A tyrosine juts from a helix of the RuBisCO chaperone RbcX, from Cyanophyceae, and side chains from two helices of an 83-residue minibinder gather around its ring. RbcX is the target here, and each step mutates the binder.

Target sequence: MDLRQIAKDTTKTLISYLTYQAVRTVLAQLSETDPPRAFWLQRFSGKEKIQDGEAYLQALFQEQQDLAFRILTVREHIAEEIADYLPEMLRSTIQQANMEQRRQQLERMTQVSLEPTVSHPEQSGESESLDTESEGG

Starting binder sequence: SIYENQLEILVKLHRKIIKERIKLANSKESKEEREAGIKLFEELIDVVDRLIEKELKTEPDVSKEKIKKDYERNEKLRKKVYN

A model of the two together, with the target as the first chain:
Amino acid sequence: MDLRQIAKDTTKTLISYLTYQAVRTVLAQLSETDPPRAFWLQRFSGKEKIQDGEAYLQALFQEQQDLAFRILTVREHIAEEIADYLPEMLRSTIQQANMEQRRQQLERMTQVSLEPTVSHPEQSGESESLDTESEGG
Amino acid sequence: SIYENQLEILVKLHRKIIKERIKLANSKESKEEREAGIKLFEELIDVVDRLIEKELKTEPDVSKEKIKKDYERNEKLRKKVYN
């Protein structure tokens, strides 16, 4: 037995649970305000395994940045609601995971894979490095 | 799918923590270390237990019956006192 390993397993499971609850919350909201986006998120969530909440959020961020940020915000809120009965080590680790996801999302927003102002060549049919299919990654 | 079973994941975690508490109780660690670790495991079990109970009440349908049986098995295991 290793107490650290159990804490790590518990933390990972709790983070995925919190992500799941955040997704359900956002889905319920979208079903009222924007049903097409709710349908999209349901389909996306069926394909991505929320068992790894961190990987789920990273994948979502690549496709729908606003939804990923919104879900992370709701996850942070839910984590605060249960914080009162979490052992301190779990609470701080979950908080750090939330902060790390937020940091990564902010870095991607400021570093968007888009070329530096290529003026969206694919919109104008310039077709230069627009074959960026191979690049931008 | 995402509906595939956050409740099941919680119940599996619940059982794992219970088993580790039992291992610690039977370990060769000092009495002080065993008692401190058991107390922490009980806190973790209580957290997971509360989340399971919440999910059982908020998931009206689903394959709850299998998972509820697993949770009941965990509770029986938790009540075992290792000597």

All structures are computed, and the effect of each mutation is inferred from those predictions rather than measured. Each variant is compared with the parent, meaning the best design so far. Target residues are always labelled as such, and all others belong to the binder.

## Step 1: Phe41 to Leu

Does Phe41 to Leu, in the binder's second helix, do anything to binding at all?

Result: Yes, it strengthens predicted binding, and this variant becomes the parent. Phe41 rests against target Met1, Leu3 and Ile6, and leucine keeps the contacts with the latter two. Elsewhere, Tyr3 comes to lie against target Tyr20. The smaller, branched side chain may fit this aliphatic patch more comfortably than a rigid ring does.

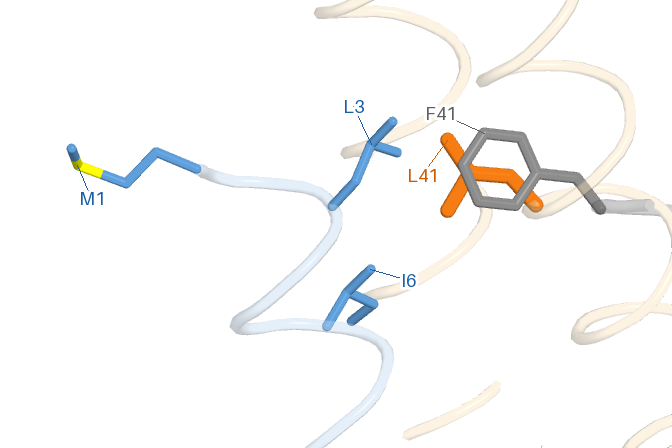
Phe41 to Leu, with the old side chain in gray, the new one in orange, and target Met1, Leu3 and Ile6 in blue. Only one of the repeated predictions is pictured each time, with dashes for its possible hydrogen bonds; the description keeps to bonds found in a majority of the models.

## Step 2: Gln6 to Lys

Does Gln6 to Lys, in the first helix, leave binding intact?

Result: No, it severely impairs predicted binding, and the parent stays. Gln6 lies against target Tyr20, whereas the lysine variant cannot be placed reliably on the target. A neutral amide may suit this aromatic surface better than a longer side chain whose charge needs water around it.

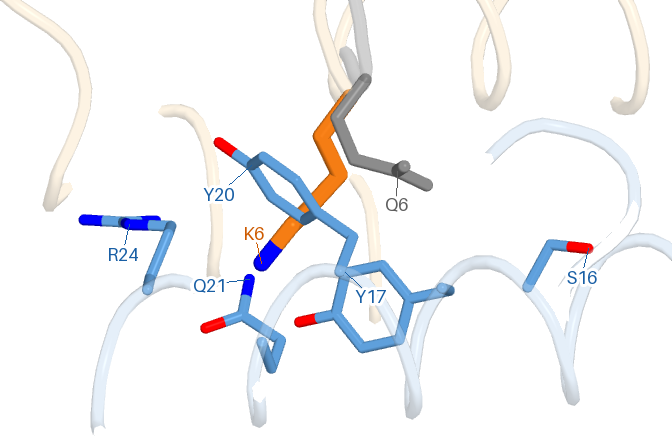
Gln6 to Lys, laid onto the parent's pose, near target Tyr17, Tyr20, Gln21 and Arg24.

## Step 3: Arg50 to Met

Is the Arg50 to Met variant worse at binding the target than the parent?

Result: No, it is predicted to be equivalent, and Arg50 stays. Both side chains reach from the second helix to target Tyr85, although the variant loses the contact between Val47 and target Leu14. Arginine's hydrocarbon stem, which methionine can imitate, probably matters more here than its charge.

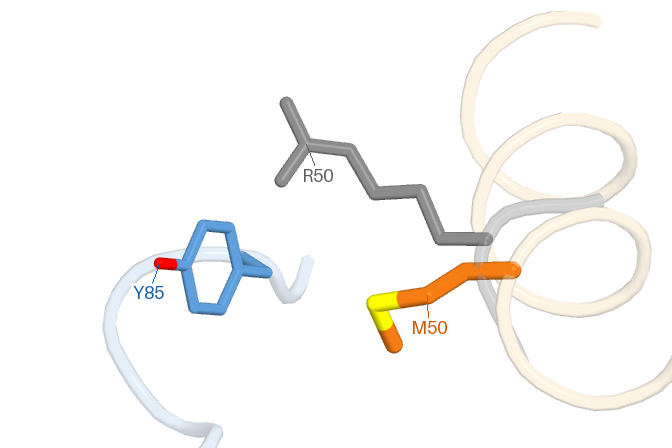
Arg50 to Met beside target Tyr85.

## Step 4: Lys16 to Glu

What is the call on Lys16 to Glu: keep, cut, or indifferent?

Result: Indifferent; predicted binding is flat, so the parent is unchanged. From the first helix, Lys16 leans on target Ile6 and forms a salt bridge with target Asp9. Glutamate gives up the bridge and only grazes that isoleucine, while Tyr3 loses a backbone hydrogen bond to target Tyr20. Tolerance of a full charge reversal suggests that the bridge contributes little.

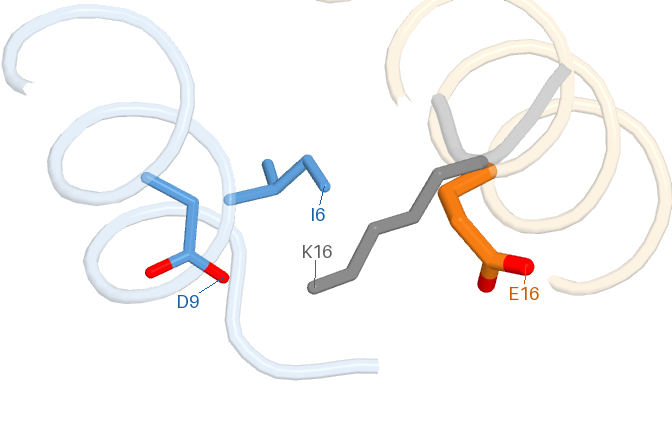
Lys16 to Glu with target Ile6 and Asp9.

## Step 5: Gly37 to Ala

Does Gly37 to Ala, in the second helix, have any effect on binding?

Result: Not really, it is neutral in the prediction and is not carried forward. The added methyl group settles against target Leu3, which glycine hardly reaches. Asn5, Leu13 and Glu43 gain contacts with target Gln51, Asp9 and Pro87 respectively, while the backbone hydrogen bond from Tyr3 to target Tyr20 goes. Extra contact alone does not ensure a better design.

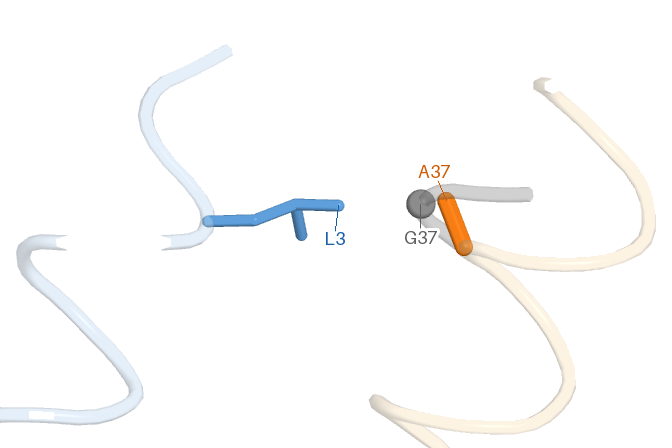
Gly37 to Ala next to target Leu3.

## Step 6: Tyr3 to Met

Does binding survive Tyr3 to Met, near the start of the first helix?

Result: Yes, modelled binding is essentially untouched, and the parent keeps Tyr3. Like tyrosine, methionine sits against target Tyr20 and makes a backbone hydrogen bond to it. Contact with target Arg24 is lost, and Glu43 picks up target Pro87. An aromatic ring seems optional at this position.

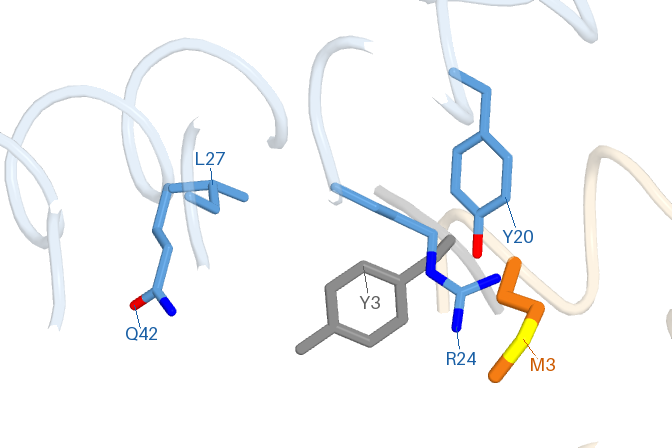
Tyr3 to Met among target Tyr20, Arg24 and Leu27.

## Step 7: Glu20 to Phe

Does the Glu20 to Phe variant bind less well than the parent?

Result: No, the two are computed to be equivalent, so Glu20 remains. Glutamate, in the first helix, contacts target Ile6. Phenylalanine extends that contact to target Asp2 and Leu3, while Tyr3 parts from target Arg24. Covering more of the target's N-terminal end brings no evident net gain.

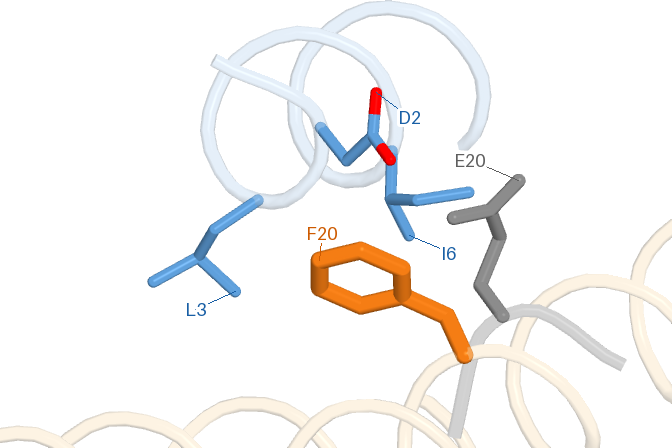
Glu20 to Phe with target Asp2, Leu3 and Ile6.

## Step 8: Lys16 to Val

Keep, cut, or indifferent: which applies to Lys16 to Val?

Result: Cut; predicted binding worsens sharply. Lysine engages target Ile6 and Asp9, but the valine variant has no dependable bound arrangement. Losing the salt bridge is an unlikely explanation, since glutamate loses it harmlessly. Valine branches right next to the backbone and is a poor helix former, so it may disturb the first helix where the longer, flexible side chains do not.

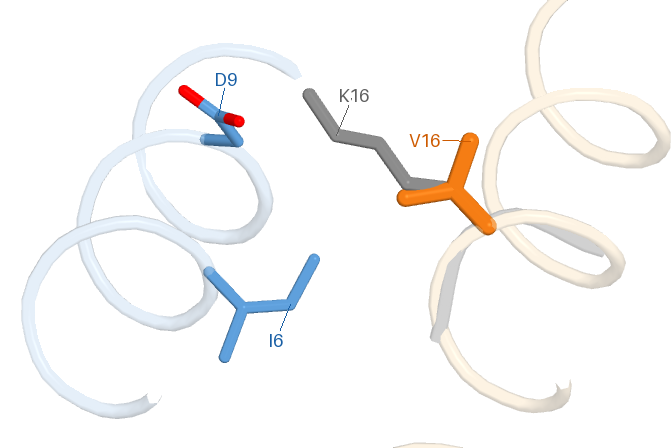
Lys16 to Val, superimposed on the parent's pose, beside target Ile6 and Asp9.

## Step 9: Ile17 to Leu

Does Ile17 to Leu, in the first helix, change binding at all?

Result: Yes, it is predicted to strengthen it, and Leu17 joins Leu41 in the parent. Isoleucine presses on target Ile6, whereas leucine only brushes target Ile6 and Thr10, and Lys16 also loses its contact with target Ile6. These contacts do not explain the gain. Moving the branch away from the backbone may favor the helix or ease crowding.

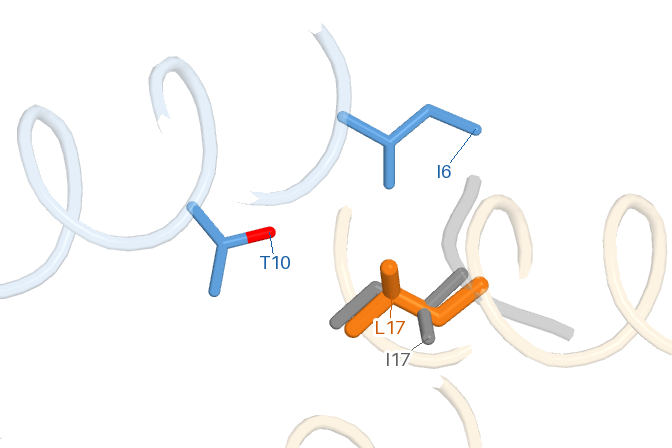
Ile17 to Leu near target Ile6 and Thr10.

## Step 10: Leu44 to Val

Does Leu44 to Val, in the second helix, leave binding intact?

Result: No, computed binding is badly impaired, and Leu44 is retained. Leucine nestles against target Thr10 and Leu90, and with valine the binder's placement becomes uncertain. The shorter side chain may fail to span the gap between those residues, and its early branch may also suit the helix less well.

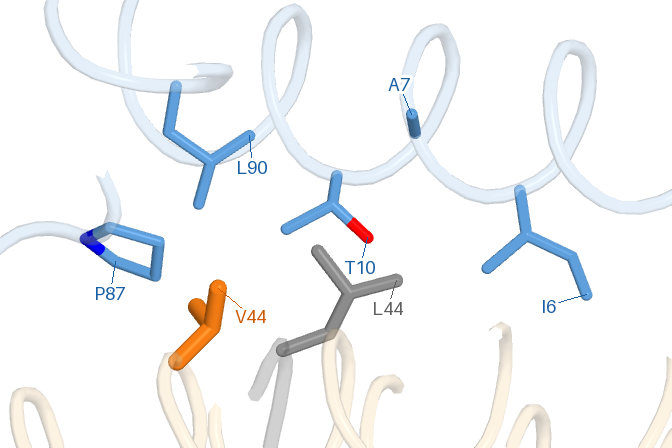
Leu44 to Val among target Ala7, Thr10, Pro87 and Leu90.

## Step 11: Leu44 to Phe

Is the Leu44 to Phe variant a poorer binder than the parent?

Result: No, it is equivalent in the prediction, and the parent stands. The ring preserves leucine's contacts with target Thr10 and Leu90 and adds target Ala7 and Pro87. Glu20 and Leu24 also meet target Met1. Taken with the valine result, this suggests that the site needs a hydrophobic side chain with at least leucine's reach, and accepts more bulk without rewarding it.

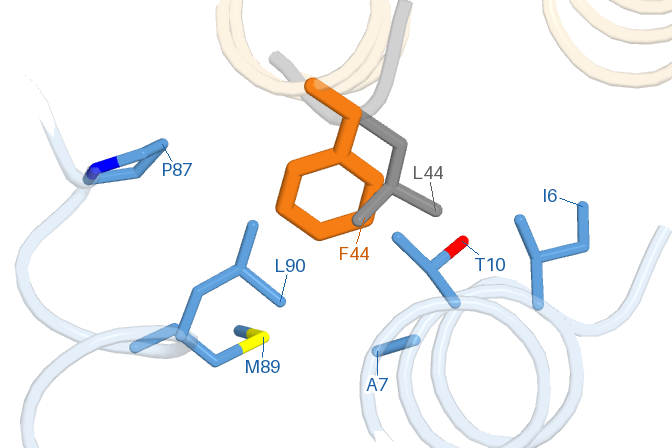
Leu44 to Phe with target Ala7, Thr10, Pro87 and Leu90.

## Step 12: Tyr3 to Leu

What is the verdict on Tyr3 to Leu: keep, cut, or indifferent?

Result: Indifferent; modelled binding is flat, and the mutation is set aside. In the current parent, Tyr3 rests on target Tyr20. Leucine does so too, adding a backbone hydrogen bond to it and a contact with target Arg24. That hydrogen bond comes and goes among equivalent variants, so it is probably not decisive.

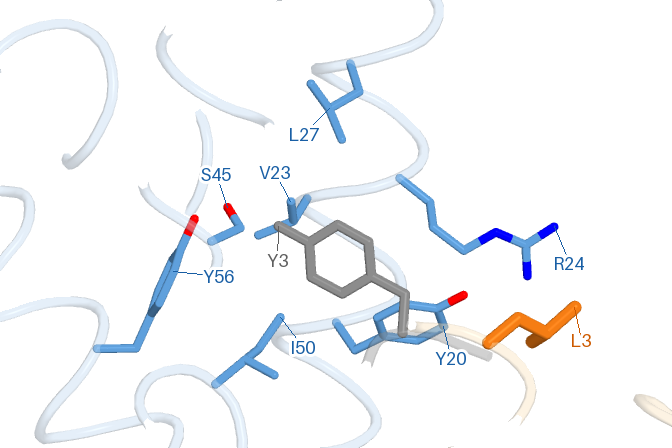
Tyr3 to Leu near target Tyr20, Val23, Arg24 and Leu27.

## Step 13: Tyr3 to Phe

Does Tyr3 to Phe make any difference to binding?

Result: Not really, it is expected to be neutral, and Tyr3 stays. Without its hydroxyl, the ring still meets target Tyr20 and also reaches target Arg24, while Leu24 slips away from target Leu3. Methionine, leucine and phenylalanine all stand in for tyrosine, which suggests that a sizeable nonpolar surface is enough here.

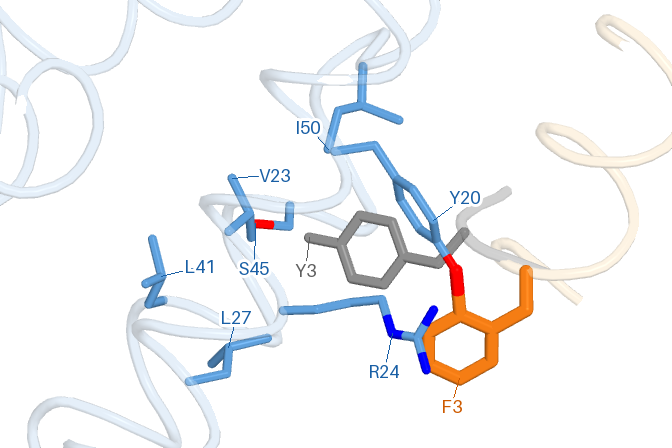
Tyr3 to Phe among target Tyr20, Val23, Arg24 and Leu27.

## Step 14: Lys54 to Ile

Is binding preserved with Lys54 to Ile, late in the second helix?

Result: Yes, predicted binding is essentially unchanged, and so is the parent. Lysine has no lasting contact with the target, whereas isoleucine lies against target Tyr85. Leu24 meanwhile trades target Leu3 for target Met1. The new hydrophobic contact may be too peripheral to matter.

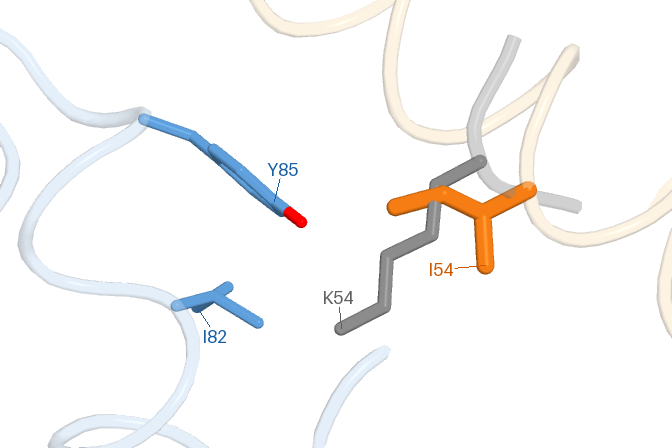
Lys54 to Ile beside target Ile82 and Tyr85.

## Step 15: Lys23 to Gly

Is the Lys23 to Gly variant worse at binding than the parent?

Result: No, it is modelled as equivalent, and Lys23 remains. Neither residue engages the target consistently from this spot in the first helix. Elsewhere, Val47 gains target Tyr85 and Leu24 loses target Leu3. Glycine usually destabilizes helices, but any such cost does not show in predicted binding here.

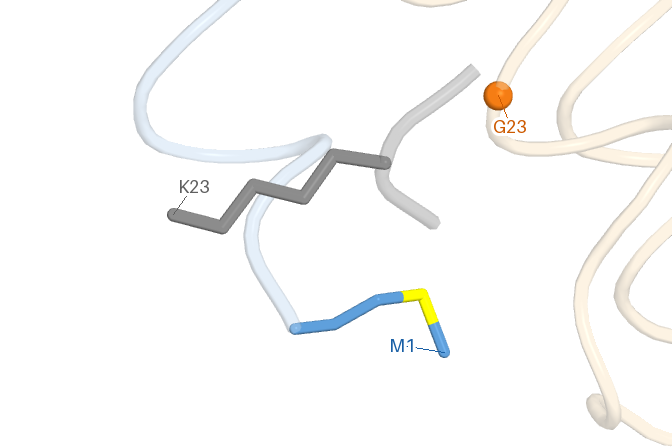
Lys23 to Gly with target Met1.

## Step 16: Glu55 to Lys

How should Glu55 to Lys be called: keep, cut, or indifferent?

Result: Cut; predicted binding is far worse. Near the end of the second helix, Glu55 lies against target Tyr17 and hydrogen-bonds to target Tyr17 and Gln21. The lysine variant yields no trustworthy complex. Its positive charge may be repelled by nearby target Arg24, though this step alone cannot separate that effect from the loss of glutamate's hydrogen bonds.

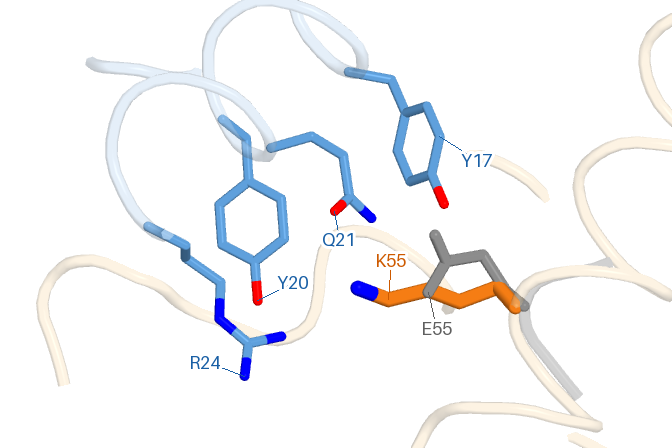
Glu55 to Lys near target Tyr17, Tyr20, Gln21 and Arg24.

## Step 17: Glu20 to Ile

Does Glu20 to Ile do anything to binding?

Result: Not really, the computed effect is neutral, and Glu20 is retained. Isoleucine keeps glutamate's contact with target Ile6 and adds target Met1, which Lys23 now touches as well. As with phenylalanine, a greasier side chain finds more surface without an apparent benefit.

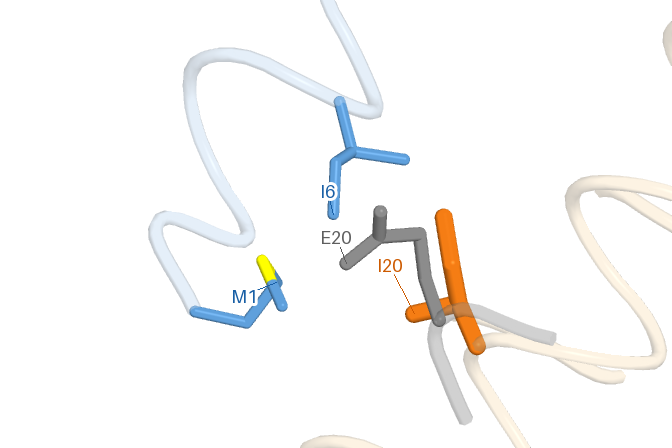
Glu20 to Ile beside target Met1 and Ile6.

## Step 18: Glu55 to Gly

Does Glu55 to Gly leave binding intact?

Result: Yes, and it improves predicted binding, so Gly55 enters the parent. Glycine gives up the hydrogen bonds to target Tyr17 and Gln21 and makes only glancing contact with that tyrosine. However, Glu59 in the following loop now hydrogen-bonds to target Tyr17 and Tyr20, and Leu7 settles against target Tyr17. Removing the side chain plausibly makes room for this arrangement. Since glutamate is dispensable, lysine's penalty probably comes from its own charge or length.

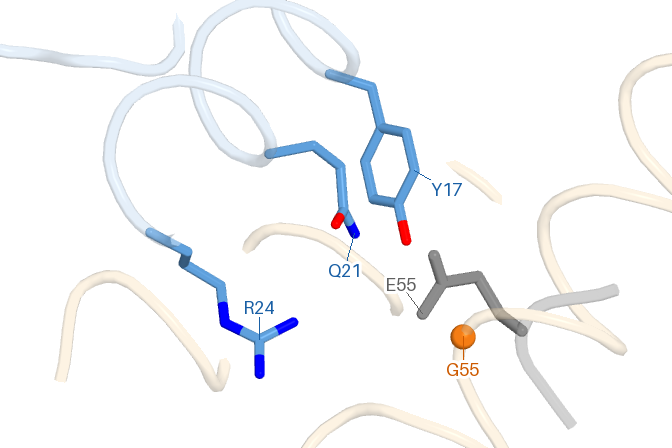
Glu55 to Gly with target Tyr17, Gln21 and Arg24.

## Step 19: Leu17 to Lys

Does the Leu17 to Lys variant bind the target less well than the parent?

Result: Yes, it is predicted to be much worse, and Leu17 stays. Leucine only skims target Ile6 and Thr10, while lysine presses on both and hydrogen-bonds to the threonine. Leu40 and Glu43 gain target Leu3 and Pro87 respectively, but Leu41 loses target Leu3 and Leu44 loses target Ala7. The hydrogen bond probably cannot repay the cost of placing a charge in largely nonpolar surroundings and shifting the neighboring leucines.

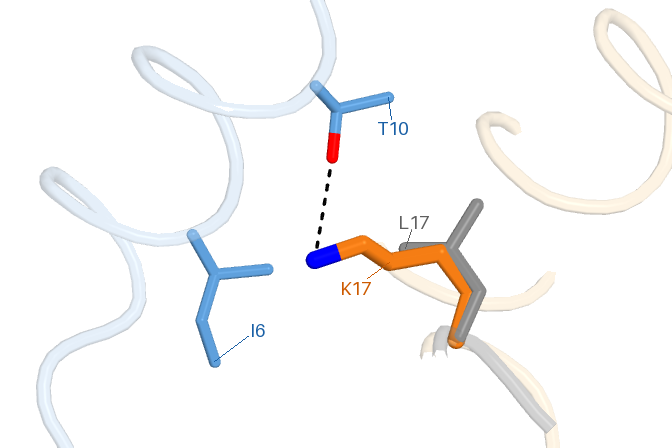
Leu17 to Lys beside target Ile6 and Thr10.

## The best design

The best design overall is the variant from step 18, which carries Phe41 to Leu, Ile17 to Leu and Glu55 to Gly. Its predicted binding is far better than that of the starting design, and its interface is modelled with confidence.

Final binder sequence: SIYENQLEILVKLHRKLIKERIKLANSKESKEEREAGIKLLEELIDVVDRLIEKGLKTEPDVSKEKIKKDYERNEKLRKKVYN

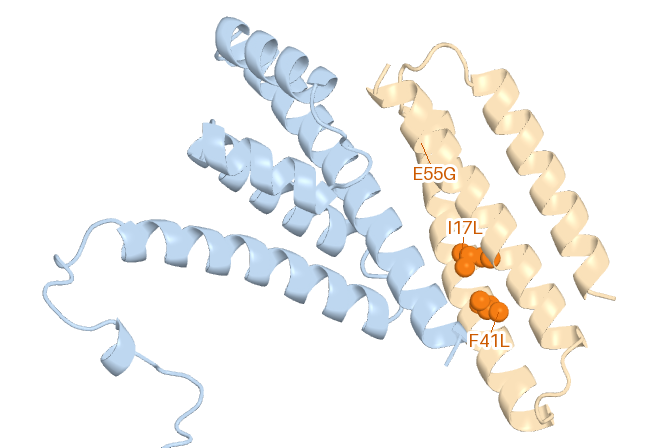
The whole final complex, with the target in pale blue, the binder in pale orange, and the side chains that differ from the start as orange spheres.

## What this target wants

The predictions favor a binder that surrounds target Tyr17 and Tyr20. Leu7, Leu10 and Leu51 give the former a hydrophobic setting, Tyr3 covers the latter, and neutral Gln6 touches both. Glu59 hydrogen-bonds to these tyrosines and to target Gln21, apparently helped by the space that glycine leaves at position 55. Position 3 accepts various large nonpolar side chains.

Around target Leu3, Ile6, Thr10 and Leu90, the predictions favor leucine at binder positions 17 and 41, and leucine or phenylalanine at 44. Leu13 adds packing against target Thr10 and Thr13, while Val47 and Arg50 cover target Tyr85, with methionine serving equally at 50. The roles of positions 7, 10, 13, 47, 51 and 59 rest on modelled contacts alone, since no step mutates them.

Extra hydrophobic contact at positions 20, 37 and 54 brings no clear predicted gain, and the salt bridge from Lys16 appears dispensable. The choices that the predictions strongly disfavor are lysine at 6, 17 or 55 and valine at 16 or 44.